The starting design is an antibody Fv set against a DUF3303 domain-containing protein from an Acidimicrobiia bacterium, with VH lying along a strand and a helix and VL covering the neighboring loops. All structures and binding outcomes here are computational predictions, not measurements.

Target: MTWNTALVFHYGLPVPGREAKAMEAFADAQMLYGKFAADGMCAEPETFHHLFGGGMMIIRAESLEKLFAMLEKEESKRLIDLCTFAVHDFEFTFMQTGELLMEDMGLYATVGAELGYL

Starting design: VH: EVQLVQSGAEVKKPGASVKVSCKASGFTSIGYPMHWVRQRPGQGLEWIGWINMFTGATMFDPKFQGKARITVDASISTAYLELSRLRSDDTAVYYCSRKSLQYWGQGTLVTVSS VL: AVVMTQTPLSLPVTLGQPASISCKSSQSLLSSVGKNFLNWFQQRPGQSPKRLIYLNTNRDSGVPDRFSGSGSGTDFTLKISRVEAEDLGVYYCWQNVYQEGTFGQGTKLEIK

In silico complex, binder last:
């Protein structure tokens, strides 16, 4: 099974004083998208943290339609609001990988510079 | 790449309302905050608030709470700033902006005069 | 709310000379990882503002290296190592530490 489409949640540093809320948001995201993966809607979530703050969670699925179906659920919308409150620079993007690889290296460089990682 | 295009200038009477639009195009990210910023004639920049372009959640500077309302139509990637009970000191250029104010719209002049 | 205070409000300069603008915040803008949520903007007459510096020290793409940000916590400085005619305009600091942003009053950079 080849899942060539990804939803990428990007997040910056926790808002000072909201670190506990940021950790709750992260745990909620792992649980929610882990459940979606168990239901066969996506692959298991993959999380990458910058050593000095921020990171990304990657959700791979077979189509953009599947990714939007998960995002439109009320649980996802509540999670997005919690993330927006608890961390700086929260956003999400869609990407492709595998044989249909897009030339997205410019976007990775831009997001990295925006988060202060590069 | 990202272009923020705002609606045209508005002339209003005191007590009226106005709704300014900001359409984002060429964007690659979703679920981000769109900011609104005011600049009154001959004065500095004033941050109004932001809206999450996917969920519609908002945050405001306290002095604009109850004065400003920010909404979004996610299907056309457009945010709206609505100002109510306009006074002459609401005359200003209103900007939309995104990515921690990296990208800016062209501004919309709202003139309130009797 | 976090109050941002810029000094000076007007800064006369001689082209080719350095310039320095101060910004003080009523609360610390420092994160636990040593980054400060402080940004600098330039506004030329009749134009939208342009961001120069984010997280206190990072220049945006296309911003000349004669612009630099320094400081930490509550005290910040924007420096222009050699002022050029195109640098004339108004400069603003902006904090977004709690995502409720506030601007300083602005500093007008003008020919002496």
């Amino acid at each position: 099974m080849t899942w060539n489409t990804a939803l990428v949640f990007h997040y910056g540093l926790p808002v000072p004083g909201r670190e506990a809320k940021a950790m709750e948001a992260f745990a909620d995201a792992q649980m929610l998208y882990g459940k979606f993966a168990a239901d066969g809607m996506c692959a298991e979530p993959e999380t990458f943290h910058h050593l000095f703050g921020g990171g990304m969670m990657i959700i791979r699925a077979e189509s953009l339609e599947k990714l939007f179906a998960m995002l439109e659920k009320e649980e996802s919308k509540r999670l997005i609001d919690l993330c927006t409150f608890a961390v700086h620079d929260f956003e999400f993007t869609f990407m492709q990988t595998g044989e249909l690889l897009m030339e997205d290296m410019g976007l990775y460089a831009t997001v990295g510079a925006e988060l202060g990682y590069l | 790449e990202v272009q923020l295009v705002q609606s045209g200038a508005e002339v209003k009477k005191p007590g009226a309302s106005v709704k300014v639009s900001c359409k984002a195009s060429g964007f690659t990210s979703i679920g981000y905050p769109m900011h609104w910023v005011r600049q009154r004639p001959g004065q500095g920049l004033e941050w109004i608030g932001w809206i999450n372009m996917f969920t519609g959640a908002t945050m405001f500077d306290p002095k604009f709470q109850g004065k400003a309302r920010i909404t979004v139509d996610a299907s056309i990637s457009t945010a709206y700033l609505e100002l109510s009970r306009l006074r002459s000191d609401d005359t200003a250029v209103y900007y939309c902006s995104r990515k921690s104010l990296q990208y800016w719209g062209q501004g919309t002049l709202v003139t309130v005069s009797s | 709310a976090v109050v941002m205070t810029q000094t000076p409000l007007s800064l006369p300069v001689t082209l080719g000379q350095p310039a320095s603008i101060s910004c003080k915040s009523s609360q610390s803008l420092l994160s636990s990882v040593g980054k400060n949520f402080l940004n600098w903007f330039q506004q030329r007459p009749g134009q939208s503002p342009k961001r120069l510096i984010y997280l206190n020290t990072n220049r945006d793409s296309g911003v000349p290296d004669r612009f630099s940000g320094s400081g930490s916590g509550t005290d910040f400085t924007l420096k222009i190592s050699r002022v050029e005619a195109e640098d004339l305009g108004v400069y603003y600091c902006w904090q977004n530490v709690y995502q409720e942003g506030t601007f300083g009053q602005g500093t007008k950079l003008e020919i002496k």

Numbering runs sequentially along each chain, without an antibody scheme. CDR-H1 meets the target strand at Glu91, Phe92 and Phe94, CDR-H2 rests against the helix around Ile80 and Thr84, and CDR-H3 reaches Asp89. CDR-L1 and CDR-L3 share target Leu13, Val15, Pro16 and His88.

The first design is VL Leu55Met/Tyr98Gln. Leu55, in CDR-L2, has no steady target contact, while Tyr98, in CDR-L3, lies against target Pro16. The pair is computed to be neutral and is not kept. Met55 only grazes target Leu13. Gln98 hydrogen-bonds to target Arg18 and the Pro16 backbone, and VL Glu100 forms a salt bridge with Arg18, but VL Val33 leaves target Phe52. The polar gains may simply offset the lost nonpolar contact.

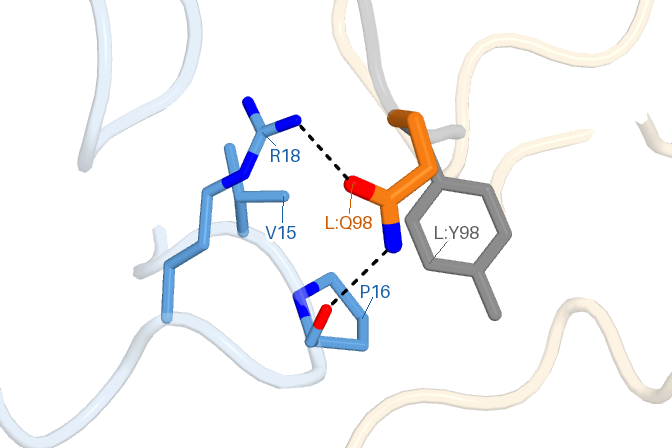
VL Tyr98Gln near target Val15, Pro16 and Arg18, with the old side chain gray, the new one orange and the target blue. Dashes in these pictures mark polar contacts in a single prediction; the discussion ignores those that don't recur across predictions.

Next comes VH Gly31Leu/Ser100Lys. Gly31, in CDR-H1, skims target Phe90, Glu91 and Phe92, and Ser100, in CDR-H3, hydrogen-bonds to Asp89. This is computed to be unfavorable. Leu31 contacts those three residues and Ile80, and Lys100 makes a salt bridge with Asp89. However, VH Ile30 loses its backbone hydrogen bond to Phe92 and its contact with Phe94, and VH Ser29 lets go of Glu91. Added bulk may push the loop off the strand, though neither substitution is tested alone.

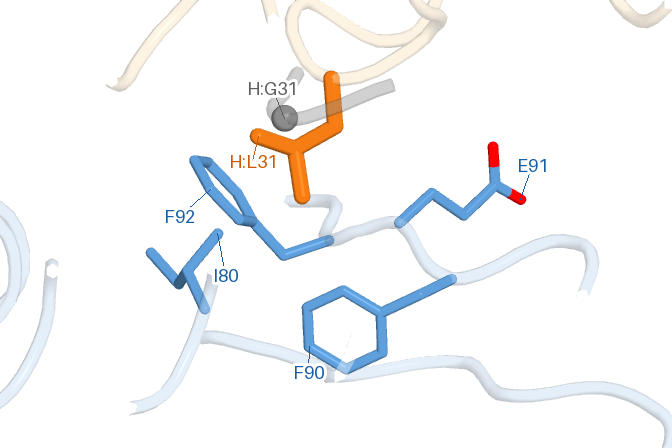
VH Gly31Leu with target Ile80, Phe90, Glu91 and Phe92.

VL Phe37Ala removes a CDR-L1 ring that sits against target Leu13 and His88. It is computed to be strongly unfavorable, and no reliable binding arrangement emerges. A methyl group probably cannot fill the space the ring occupied.

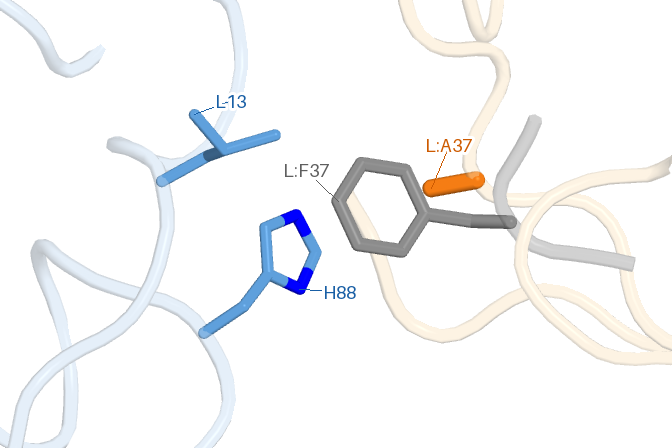
VL Phe37Ala with target Leu13 and His88.

VL Phe37Pro replaces the same contact with Leu13 and His88 by a small ring tied to the backbone. The result is computed to be strongly unfavorable, again without a dependable model of the complex. Proline likely lacks the reach and may also distort the loop.

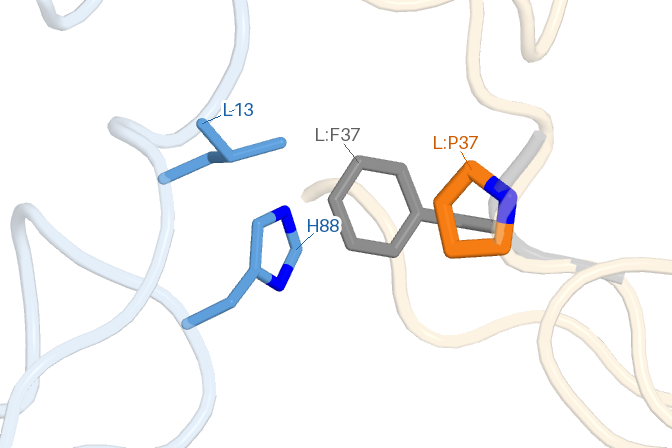
VL Phe37Pro with target Leu13 and His88.

The following design is VH Phe54Tyr/VL Tyr98Gln. Phe54, in CDR-H2, nestles among target Leu71, Lys77, Ile80 and Phe92, and Tyr98 touches Pro16. The combination is computed to be favorable and becomes the best design so far. Tyr54 keeps a ring against Ile80 and Phe92 while its hydroxyl bonds to target Glu72. Gln98 makes hydrogen bonds with Pro16 and Arg18, and VL Val33 again leaves Phe52. Since Gln98 also appeared in a neutral pair, the tyrosine is a plausible source of the gain, but it is not isolated.

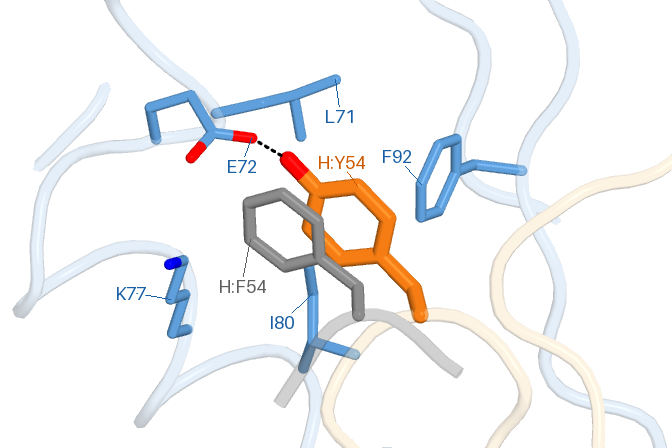
VH Phe54Tyr with target Leu71, Glu72, Lys77, Ile80 and Phe92.

On that background, VH Pro33Asn changes a CDR-H1 residue that only brushes target Thr84 and Phe90. It is computed to be strongly favorable and is carried forward. Asn33 itself hardly meets Thr84, but VH Thr28 and Gly31 gain backbone hydrogen bonds with target Thr93 and Phe92, and VH Asn52 settles against Thr84. Removing proline's constraint may let the loop pair more fully with the strand.

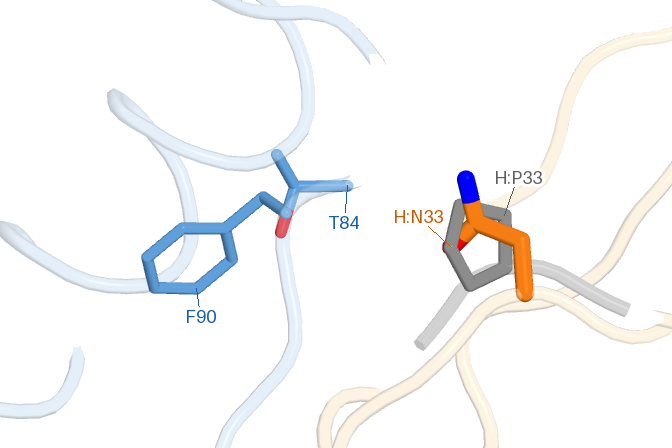
VH Pro33Asn with target Thr84 and Phe90.

VH Ala57Pro alters a CDR-H2 residue resting on target Phe85. The substitution is computed to be neutral and is left behind. Proline keeps that contact, suggesting either small nonpolar residue fits. The new bonds from VH Thr28 and Gly31 disappear without an evident penalty, so they may not fully explain the preceding gain.

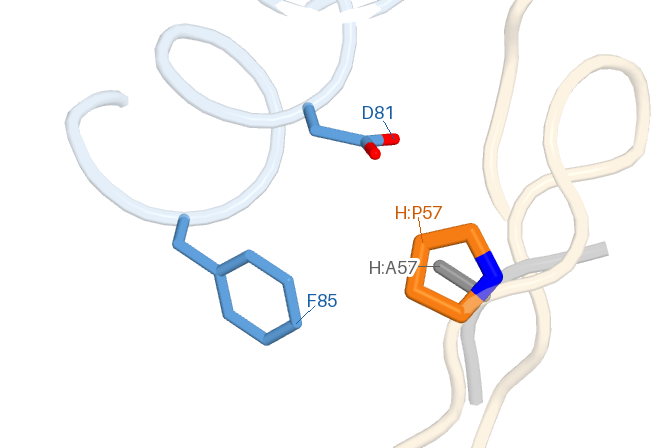
VH Ala57Pro with target Asp81 and Phe85.

In CDR-L1, VL Leu30Gln swaps a residue at the fringe of target Pro16. This too is computed to be neutral and is not adopted. Glutamine stays just as peripheral, which probably explains why its polarity matters little.

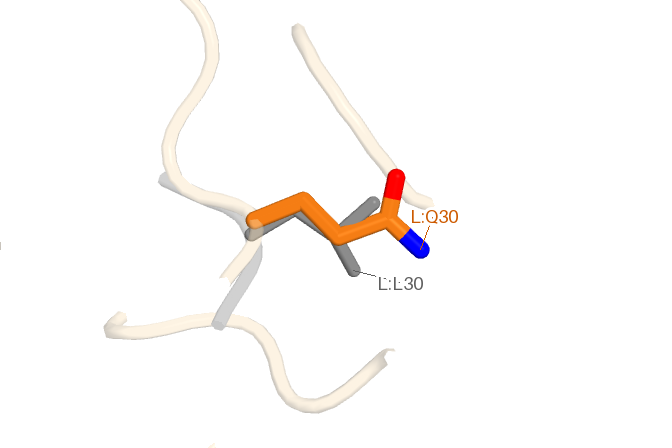
VL Leu30Gln, with no target residue close enough to be drawn.

VH Tyr54Val replaces the side chain that bonds to target Glu72 and contacts Ile80 and Phe92. Against the best design so far, it is computed to be unfavorable. Valine retains only Phe92, and the strand bonds from VH Thr28 and Gly31 are lost. It appears too short for the site and has no polar group to offer Glu72.

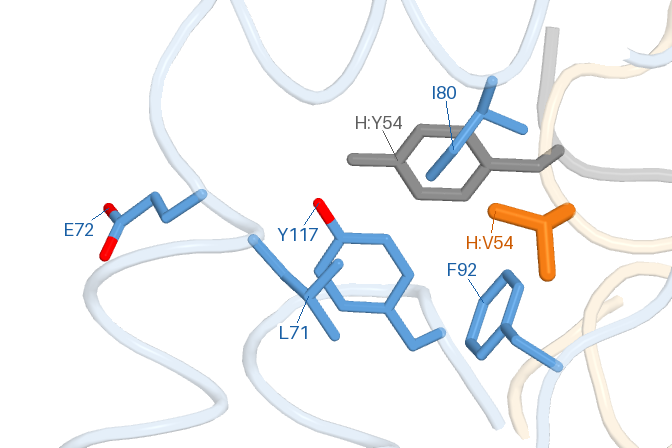
VH Tyr54Val with target Leu71, Glu72, Ile80, Phe92 and Tyr117.

VH Tyr54Arg/VL Asn96Arg changes that same tyrosine, with its Glu72, Ile80 and Phe92 contacts, along with a CDR-L3 residue now only lightly touching target His88. The pair is computed to be strongly unfavorable. Arg96 lies against His88, hydrogen-bonds to it and forms a salt bridge with Asp89. Arg54, like valine, keeps only Phe92, and the same strand bonds vanish. A flexible, charged chain probably substitutes poorly for the ring, although Arg96 could share the blame.

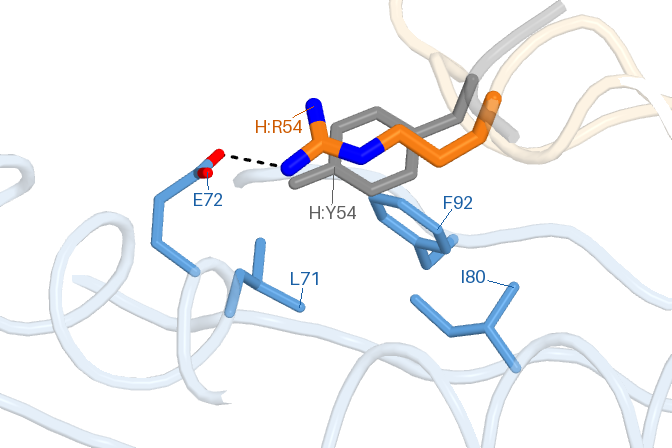
VH Tyr54Arg with target Leu71, Glu72, Ile80 and Phe92.

VL Phe37Arg returns to the CDR-L1 ring, which now touches target Pro16 as well as Leu13 and His88. The change is computed to be unfavorable. Arginine contacts and hydrogen-bonds to His88 and makes a salt bridge with Asp89, but gives up Leu13 and Pro16. The charge pair apparently cannot repay the lost hydrophobic coverage.

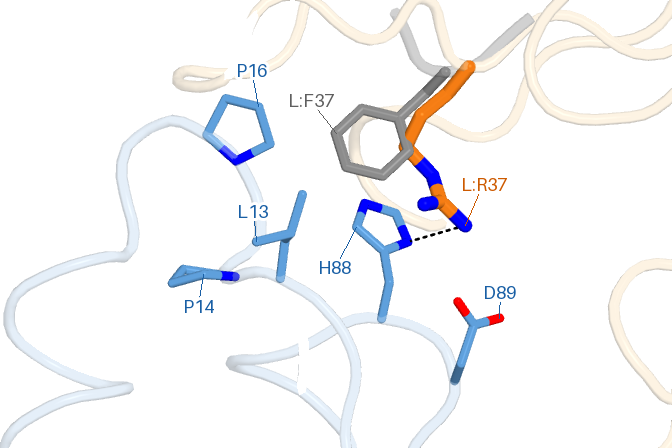
VL Phe37Arg with target Leu13, Pro14, Pro16, His88 and Asp89.

VL Lys35Pro/Phe37Leu alters both that ring and a lysine leaning on target Leu13. Together they are computed to be strongly unfavorable. Pro35 still touches Leu13, while Leu37 holds only Pro16 and His88. VL Asn96 gains a backbone bond to His88, and VL Gln99 loses target Phe85. Leucine may be too small to span the patch, or proline may strain the loop.

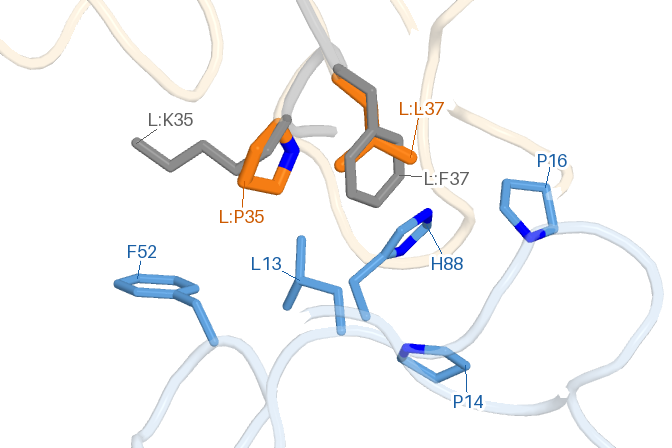
VL Lys35Pro/Phe37Leu with target Leu13, Pro14, Pro16, Phe52 and His88.

VH Asn52Met changes the CDR-H2 residue lying against target Thr84. It is computed to be favorable, giving a new best design so far. Methionine reaches target Phe90, while VH Ile30 and Tyr32 add contacts with Thr93 and Glu91. A longer nonpolar side chain seems to suit the aromatic surface and may help seat CDR-H1.

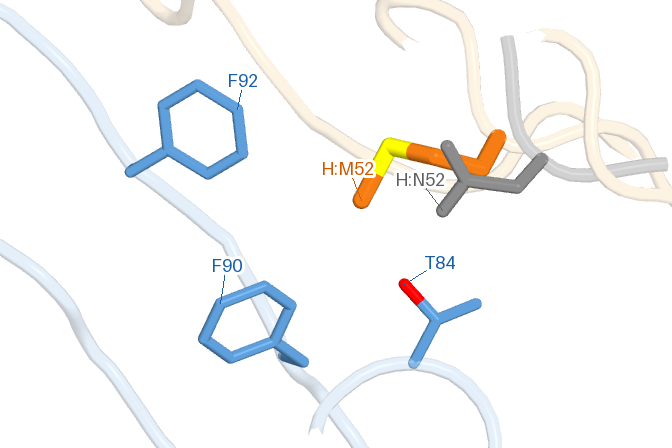
VH Asn52Met with target Thr84, Phe90 and Phe92.

VH Gly31Arg/Ser100Asp replaces the glycine whose backbone pairs with target Phe92 and the serine bonded to Asp89. This design is computed to be strongly unfavorable and yields no trustworthy placement on the target. Arginine could crowd the strand and aspartate could repel Asp89, but their effects cannot be separated.

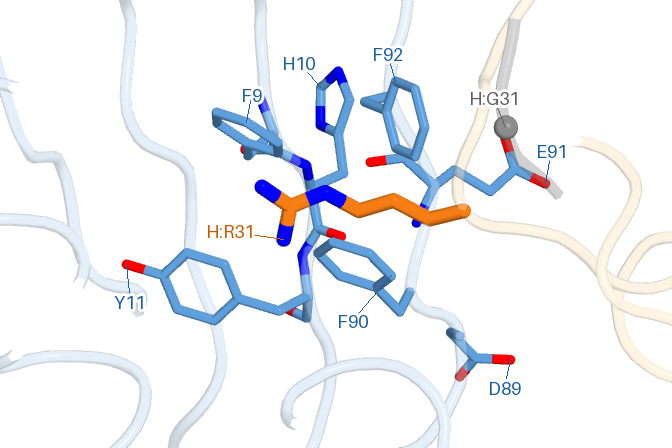
VH Gly31Arg laid onto the earlier design's pose, with target Phe9, His10, Tyr11, Asp89, Phe90, Glu91 and Phe92.

VL Val97Ser changes a CDR-L3 residue that touches target Pro16 and bonds to His88 through its backbone. The outcome is computed to be neutral, so valine stays. Serine loses Pro16 but preserves the backbone bond, and VH Thr28 gains a hydrogen bond to Thr93. The main chain may matter more here than the side chain.

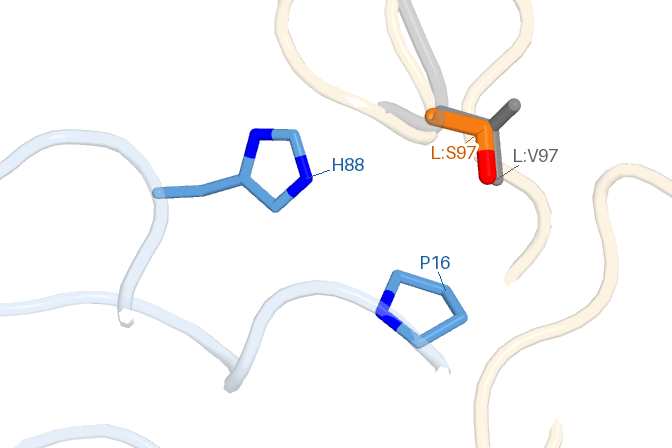
VL Val97Ser with target Pro16 and His88.

The best design overall carries VH Pro33Asn/Asn52Met/Phe54Tyr and VL Tyr98Gln. It is computed to be strongly favorable relative to the start, with a confidently predicted interface.

Final design: VH: EVQLVQSGAEVKKPGASVKVSCKASGFTSIGYNMHWVRQRPGQGLEWIGWIMMYTGATMFDPKFQGKARITVDASISTAYLELSRLRSDDTAVYYCSRKSLQYWGQGTLVTVSS VL: AVVMTQTPLSLPVTLGQPASISCKSSQSLLSSVGKNFLNWFQQRPGQSPKRLIYLNTNRDSGVPDRFSGSGSGTDFTLKISRVEAEDLGVYYCWQNVQQEGTFGQGTKLEIK

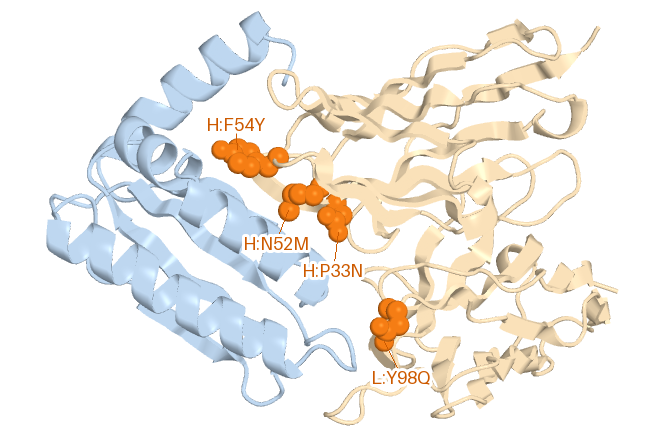
The whole final complex, with the target pale blue, the binder pale orange and side chains that differ from the start as orange spheres.

For this target, the predictions favor a CDR-H1 that pairs its backbone with target Phe92, with Ile at VH 30, Gly at 31 and Asn in place of Pro at 33. They favor Met at VH 52 against target Phe90, and Tyr at VH 54 to cover Leu71, Ile80 and Phe92 while bonding to Glu72. The target's acidic Asp89 and Glu91 are met by VH Ser100 and Arg98, respectively. In VL, the preference is for Phe37 spanning target Leu13, Pro16 and His88, supported by CDR-L3 hydrogen bonds to the surrounding loops. VH 57, VL 30 and VL 97 tolerate the alternatives tried.

The predictions argue against shrinking or charging either key aromatic residue, and against combining bulk at VH 31 with charge at VH 100. They also discourage trading a close fit for a salt bridge to target Asp89, since every design that adds one is computed to be unfavorable.